Researcher: The target is small ribosomal subunit protein bS16 from a Chloroflexota bacterium. What is the site like?

Modeller: It spans strands, helices and loops, mixing hydrophobic and charged side chains. Every structure and shift in binding here is computed, not measured.

Researcher: The target sequence is MMVKIRLRRVGAKKQPSYRVVVADSRFPRDGRFLESIGFYNPLTDPPTVRLDEARAIYWLQRGAQPSEAVTGLLARQGTLERWARVKAGEPLESVLAEAPAPEAQAAPRRARVEALPAEASLEALQLSTRVANLLAVSGITSVGELLQRLSQGHEGLRAVQGLGPKSIEEIKEALRRRGHEVS

The starting minibinder, our first incumbent, is LKELLENLDKEAIKRWFRENGLFTHEDAIKLYNELEDMGVSDETIVIVMLIYLEFKEMVEREERERRQ

Predicted starting complex, target first:
Amino acid sequence: MMVKIRLRRVGAKKQPSYRVVVADSRFPRDGRFLESIGFYNPLTDPPTVRLDEARAIYWLQRGAQPSEAVTGLLARQGTLERWARVKAGEPLESVLAEAPAPEAQAAPRRARVEALPAEASLEALQLSTRVANLLAVSGITSVGELLQRLSQGHEGLRAVQGLGPKSIEEIKEALRRRGHEVS
Amino acid sequence: LKELLENLDKEAIKRWFRENGLFTHEDAIKLYNELEDMGVSDETIVIVMLIYLEFKEMVEREERERRQ
């Protein structure tokens, strides 16, 4: 009687969303499961990872076999290291109390701030004077142009002289503050 | 990329990401879409996307250290 911890796809094509489930290995992959212990979306920014470590270790102690993908999720969270300590005799409650609180949550719900229109000037973003000047010198004057450059991937704004990764992140944060989804 | 997916060699895959200039969240979306279009299993997709997340963190760490 083997219990597995595996992924269950619940998202549509091109919209990946996965539940992390505990199931009897005799159950169909899309069928009945014993417990849902987490959720993962790789395409949110940051990726959404929610894994209940206490429940994961509970099932691991009972011989549950995580899939390779689930093993990767557990390893990244530090859960496998903590489970090894429990196996060596440390009390589970002590080990869990040492774990950092999971920081990765579902993507934060945006405040009810309405997004700036694309024709809005960059002054509305309240960027630092340096960054604002660099964008102005490069001829980027509206939120729409800025968003278009960002949609071109890492090359869209890197051509602007003087913009390093910190400046680009400042721009992204300002856009997020004003209601735009940027990666 | 297909050959790398047979072994899921984390370091070789990270090297491929670097050689192909992948760094951004938009690149993550394109990577996912390509993997799905190739018919790669959900297990393999998740493993690769986790490697990509590690790669991004590594690149960000390298950028921080270079500036010091």

Take N33D/E34L/L53Q. Binder Asn33 rests on target Lys14, Glu34 has no steady contact, and Leu53 meets target Pro47 and Arg76. True or false: this design outperforms the incumbent.

Modeller: False, they are predicted to tie. Asp33 and Gln53 keep the same partners, and Leu34 finds none.

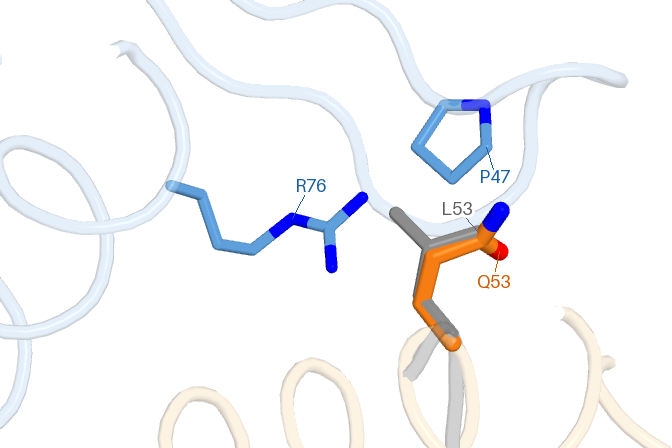
L53Q beside target Pro47 and Arg76, with the old side chain gray, the new one orange and target residues blue. Each close-up shows one of several predicted models, with close polar atoms joined by dashes; the text counts only contacts that most of the models share.

Researcher: What would you expect from N33D alone, beside target Lys14?

Modeller: Expect roughly unchanged binding. Aspartate touches the lysine but forms no salt bridge.

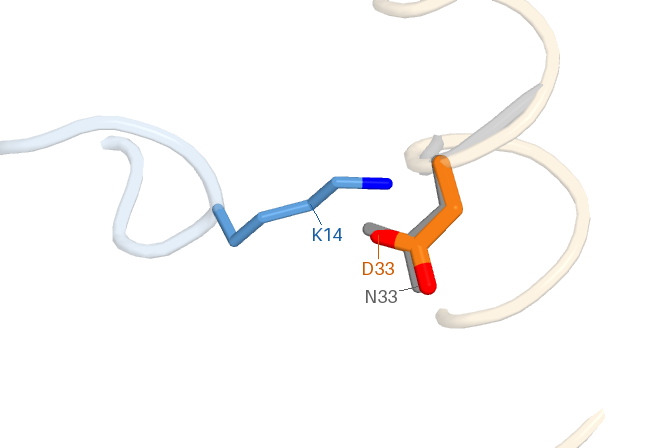
N33D beside target Lys14.

Researcher: With only L53Q, against target Pro47 and Arg76, do we lose affinity?

Modeller: No, predicted affinity is kept. Glutamine reaches both, so this spot apparently tolerates a polar side chain.

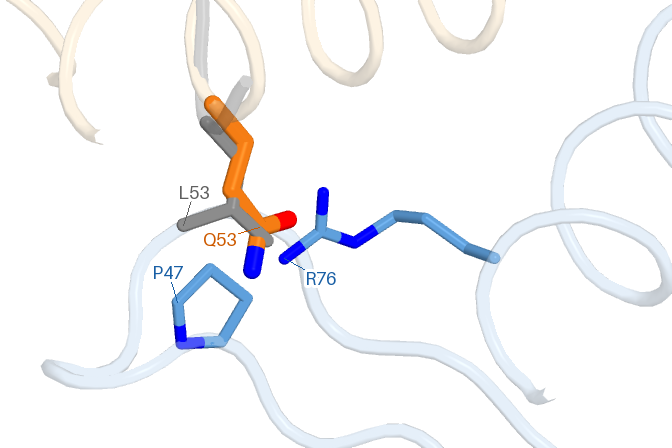
L53Q with target Pro47 and Arg76.

Researcher: Does W16Y/N33D/L53A make a better or worse binder? Binder Trp16 has no steady contact; the other two face target Lys14, Pro47 and Arg76.

Modeller: Neither; it is modelled as comparable. Tyr16 stays clear, while Asp33 and Ala53 only graze their partners, suggesting those contacts contribute little.

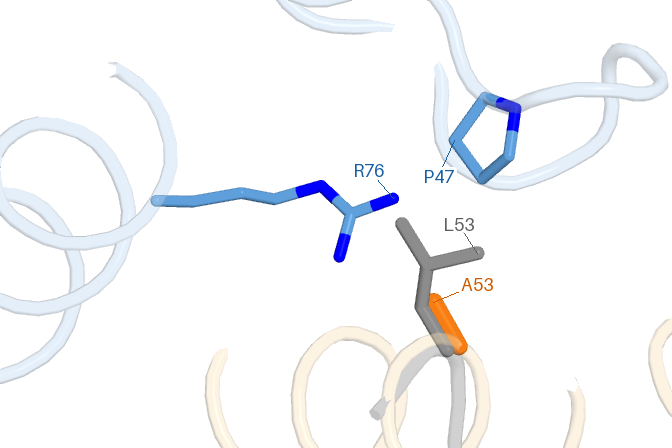
L53A near target Pro47 and Arg76.

Researcher: Does D37N/L50G/L53Y give the target a stronger partner? Besides Leu53, it replaces Asp37, which pairs with target Lys14, and Leu50, which lies against target Tyr40, Gly72 and Leu73.

Modeller: No, a weaker one is predicted. Asn37 loses the salt bridge and Gly50 the hydrophobic packing. Tyr53 hydrogen-bonds to the backbone of target Pro42, but binder Glu57 loses its bridge to target Arg76. Any of these losses could matter, and glycine may also loosen the helix.

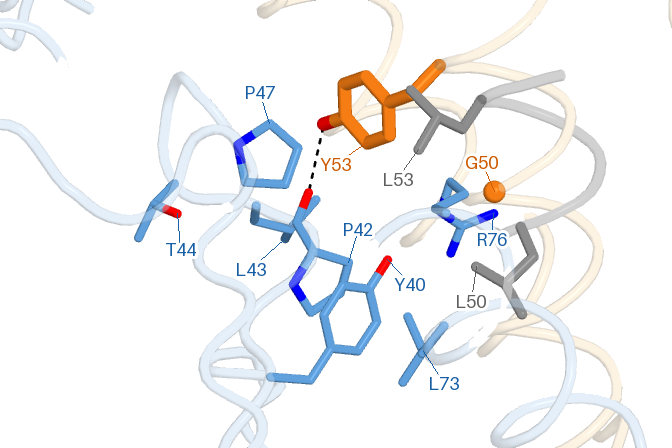
L53Y and L50G among target Tyr40, Pro42, Pro47, Leu73 and Arg76.

Researcher: True or false: W16Y/L53P/E63A beats the incumbent. Of the old residues, only Leu53 has steady contacts, with target Pro47 and Arg76.

Modeller: False, it is predicted to underperform. The pose shifts, Pro53 keeps only Arg76, and Ala63 meets target Pro117. Proline plausibly distorts the binder's fourth helix, though it is not tested alone.

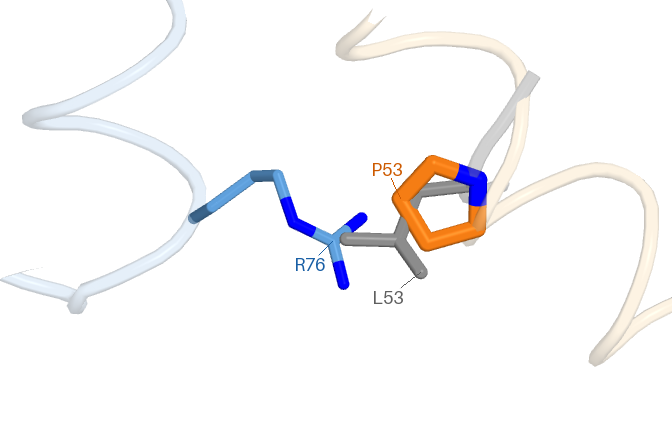
L53P near target Arg76, with the old binder overlaid on the new pose.

Researcher: What should T24E/I29E/N33D do? Thr24 has no steady partner, Ile29 brushes target Leu43, and Asn33 meets target Lys14.

Modeller: Expect little change in binding. Glu29 forms a salt bridge with target Arg110, and Asp33 with Lys14. Exposed charge pairs may only repay the cost of shedding water.

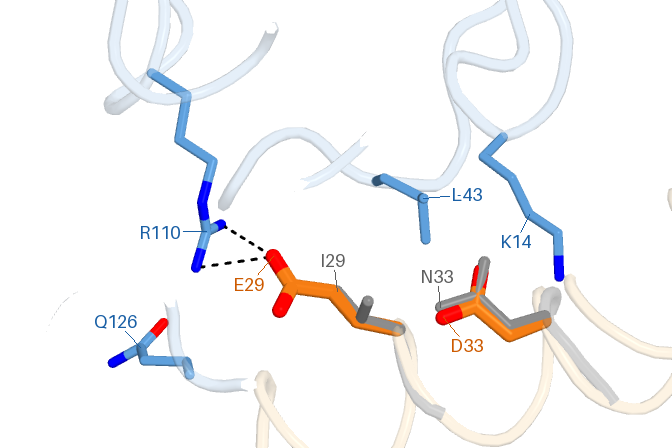
N33D and I29E near target Lys14, Leu43 and Arg110, with the old binder overlaid on the new pose.

Researcher: Does Y32I/V46I/E57Q cost affinity? Tyr32 hydrogen-bonds to target Arg9 and touches Lys14, Pro16 and Leu43. Val46 nestles among target Leu7, Tyr18, Tyr40 and Ala69, and Glu57 pairs with target Arg76.

Modeller: Yes, predicted affinity falls, and the binder moves. Ile32 loses Arg9 and Lys14, Ile46 keeps its neighbours, and Gln57 trades the salt bridge for a hydrogen bond. Crowding or weaker charge pairing could be responsible, but the changes cannot be separated.

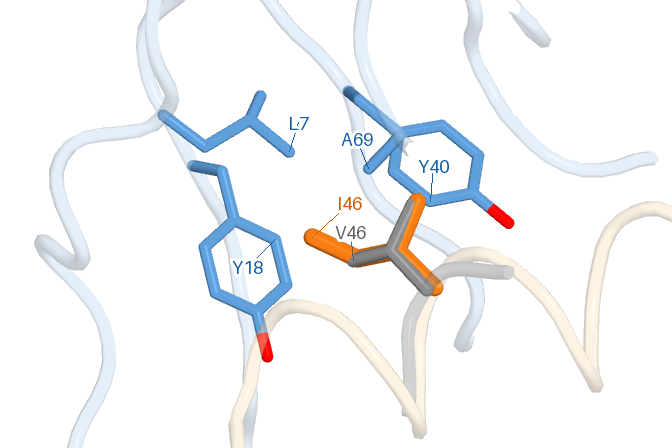
V46I among target Leu7, Tyr18, Tyr40 and Ala69.

Researcher: Is Y32H/L53Q/K56R better or worse? Tyr32 and Leu53 have the contacts just described, and Lys56 has no steady ones.

Modeller: Better, by prediction, and it becomes the incumbent. In a shifted pose, His32 keeps target Lys14, Pro16 and Leu43 but drops the Arg9 bond. Gln53 hydrogen-bonds to target Arg76, and Arg56 bridges target Asp45 and Glu114. L53Q alone ties, which points to the other changes or the combination.

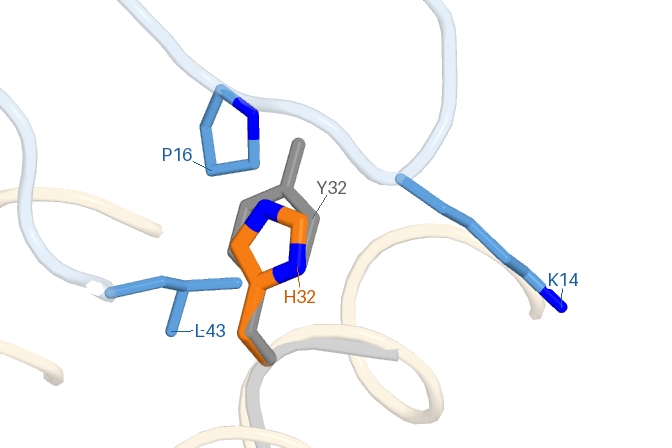
Y32H beside target Lys14, Pro16 and Leu43, with the old binder overlaid on the new pose.

Researcher: Does adding E6K/K10R/N33D yield a stronger partner? Only Asn33 holds a contact, with target Lys14.

Modeller: No, an equivalent one is predicted. Lys6 and Arg10 do not engage the target, and Asp33 simply keeps that contact.

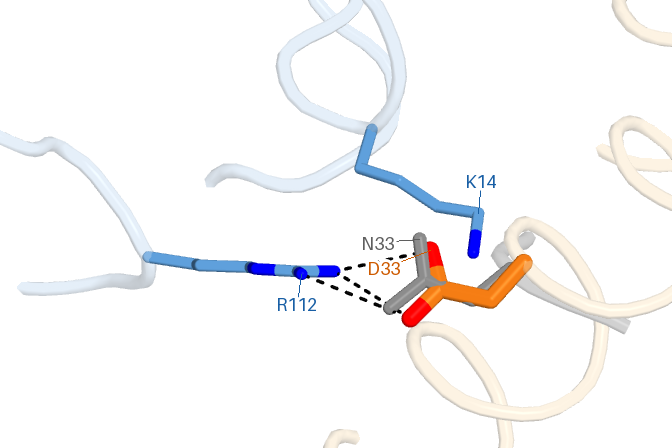
N33D near target Lys14 and Arg112.

Researcher: True or false: R56L/E60L/E63K outperforms the incumbent. Arg56 bridges target Asp45 and Glu114, while Glu60 and Glu63 sit near like charges, target Glu114 and Glu119.

Modeller: False, it is predicted to do worse. None of the new residues holds a contact. Losing the arginine's bridges may outweigh any relief from repulsion.

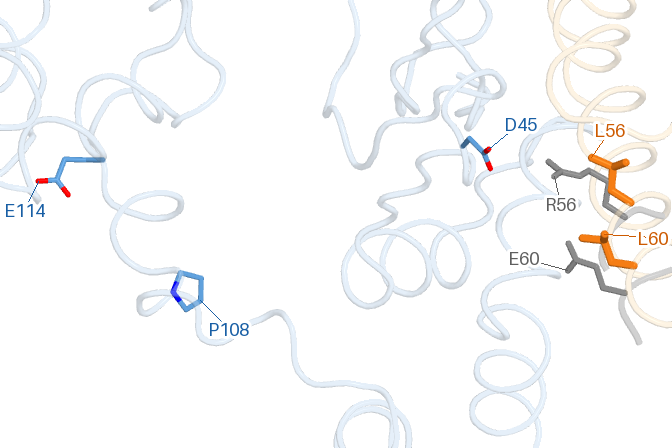
R56L and E60L near target Asp45, Pro108 and Glu114.

Researcher: What about N33D alone on this incumbent, still facing target Lys14?

Modeller: Expect similar binding. The pose moves and the contact persists; the position again seems indifferent to the added charge.

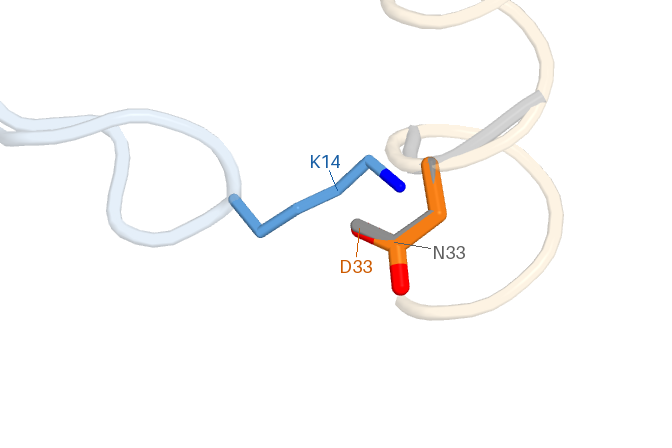
N33D beside target Lys14, with the old binder overlaid on the new pose.

Researcher: Binder Tyr52 has no steady target contact. Do we lose affinity with Y52H?

Modeller: No, we are predicted to gain it, and this becomes the incumbent. His52 has no contact either. Binder Glu63 gains a hydrogen bond to the backbone of target Ala118, while binder His25 and Ile29 lose some packing. The effect looks indirect, and the contacts do not explain it.

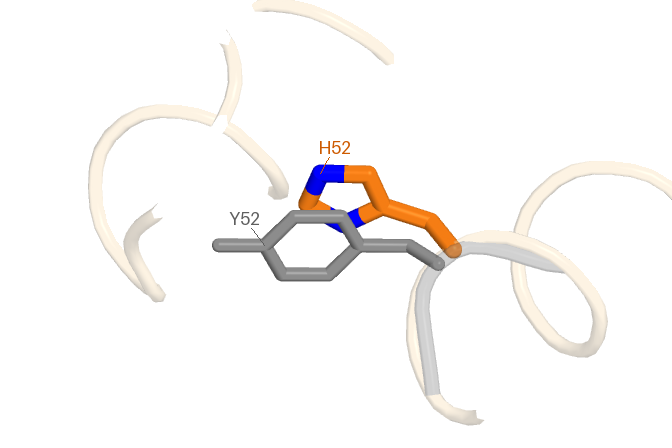
Y52H, with no target residue close enough to draw.

Researcher: Ile47 lies against target Glu68 and Ala69. Does I47R make a better or worse binder?

Modeller: A far worse one, as modelled. Arg47 touches both but forms no salt bridge with Glu68, and binder His32 and Glu36 lose packing on target Lys14. A long, charged side chain probably fits this patch poorly.

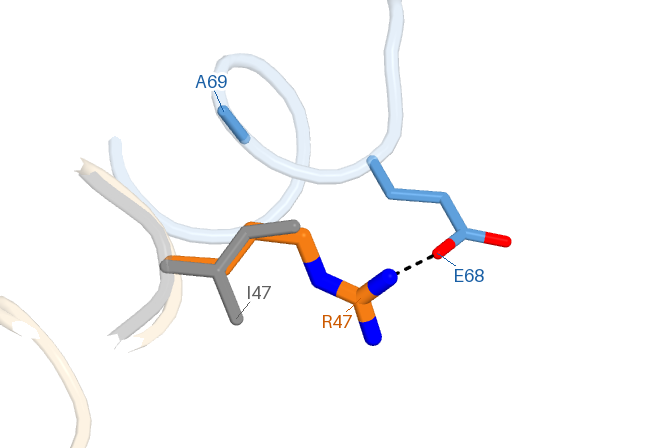
I47R against target Glu68 and Ala69.

Researcher: Is L8F/F23Y/E43M a stronger partner? Leu8 grazes target Glu68, and Phe23 rests on target Pro117, Glu119 and Ala120. Glu43 hydrogen-bonds to target Ser67 and the backbone of Glu68 and Ala69.

Modeller: No, a much weaker one is predicted. Phe8 gains packing on Glu68, but Tyr23 loses its contacts and Met43 merely touches Ser67. Binder Asp42 also loses its bond to target Tyr18. Methionine cannot replace the carboxylate's hydrogen bonds, a likely cause, though Tyr23 may share the blame.

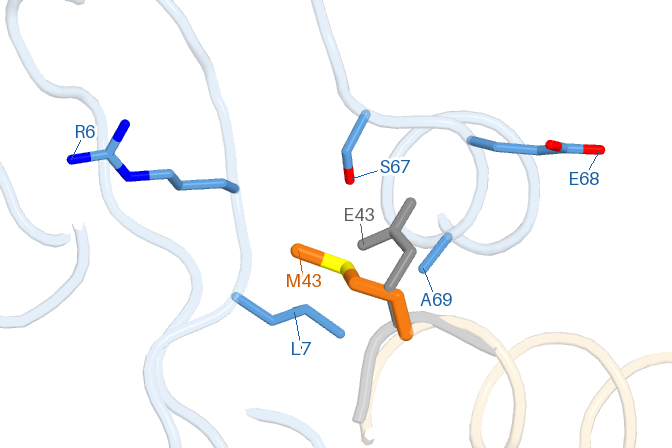
E43M near target Ser67, Glu68 and Ala69.

Researcher: His32 touches target Lys14, Pro16 and Leu43. True or false: the reversion H32Y outperforms the incumbent.

Modeller: False, it is predicted to underperform, despite restoring the hydrogen bond to target Arg9. This isolates histidine as preferable in this background, although the contacts do not show why.

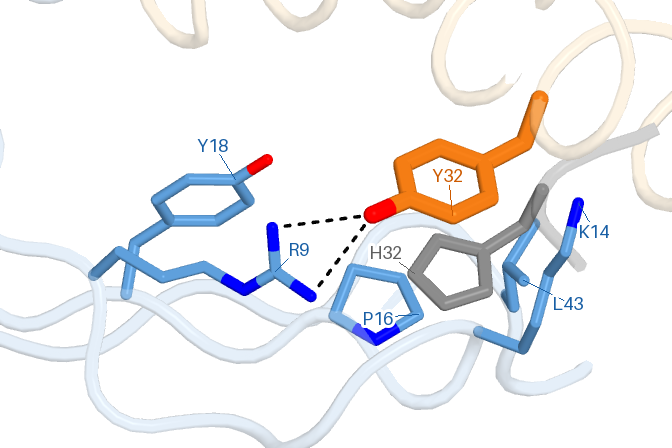
H32Y among target Arg9, Lys14, Pro16, Tyr18 and Leu43.

Researcher: Which design is best overall?

Modeller: The one carrying Y32H/Y52H/L53Q/K56R, predicted to bind far better than the start, with a confidently modelled interface: LKELLENLDKEAIKRWFRENGLFTHEDAIKLHNELEDMGVSDETIVIVMLIHQEFREMVEREERERRQ

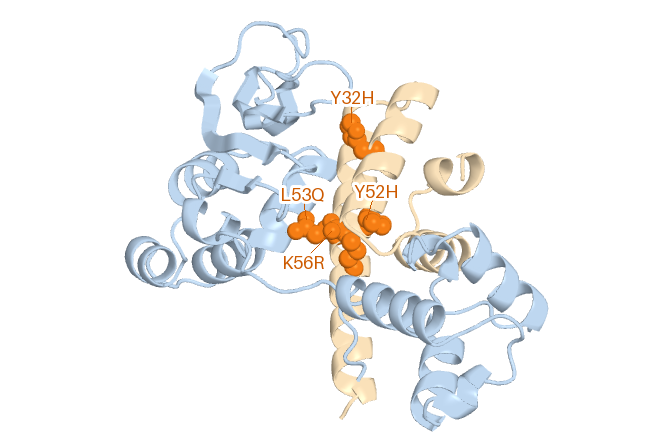
The final complex, with the target pale blue, the binder pale orange and the changed side chains as orange spheres.

Researcher: What does this target want from a binder?

Modeller: The predictions favor a hydrophobic core of binder Val46, Ile47 and Leu50 against the target's Tyr40, Ala69 and Leu73 region, with Phe23 on its Pro117 loop. Around that, they favor acidic residues: Glu36 and Asp42 for target Arg9, Asp37 for Lys14, Glu43 for Ser67 and nearby backbone, and Glu57 for Arg76. Most of these are inferred from contacts or grouped changes.

Histidine is favored over tyrosine at binder positions 32 and 52. Arg56 seems worth keeping, though its bridges do not persist in the final model. Position 33 accepts asparagine or aspartate, and 53 accepts leucine, glutamine or alanine. The predictions argue against arginine at 47 and, less certainly, against removing the carboxylate at 43 or placing glycine or proline in the fourth helix.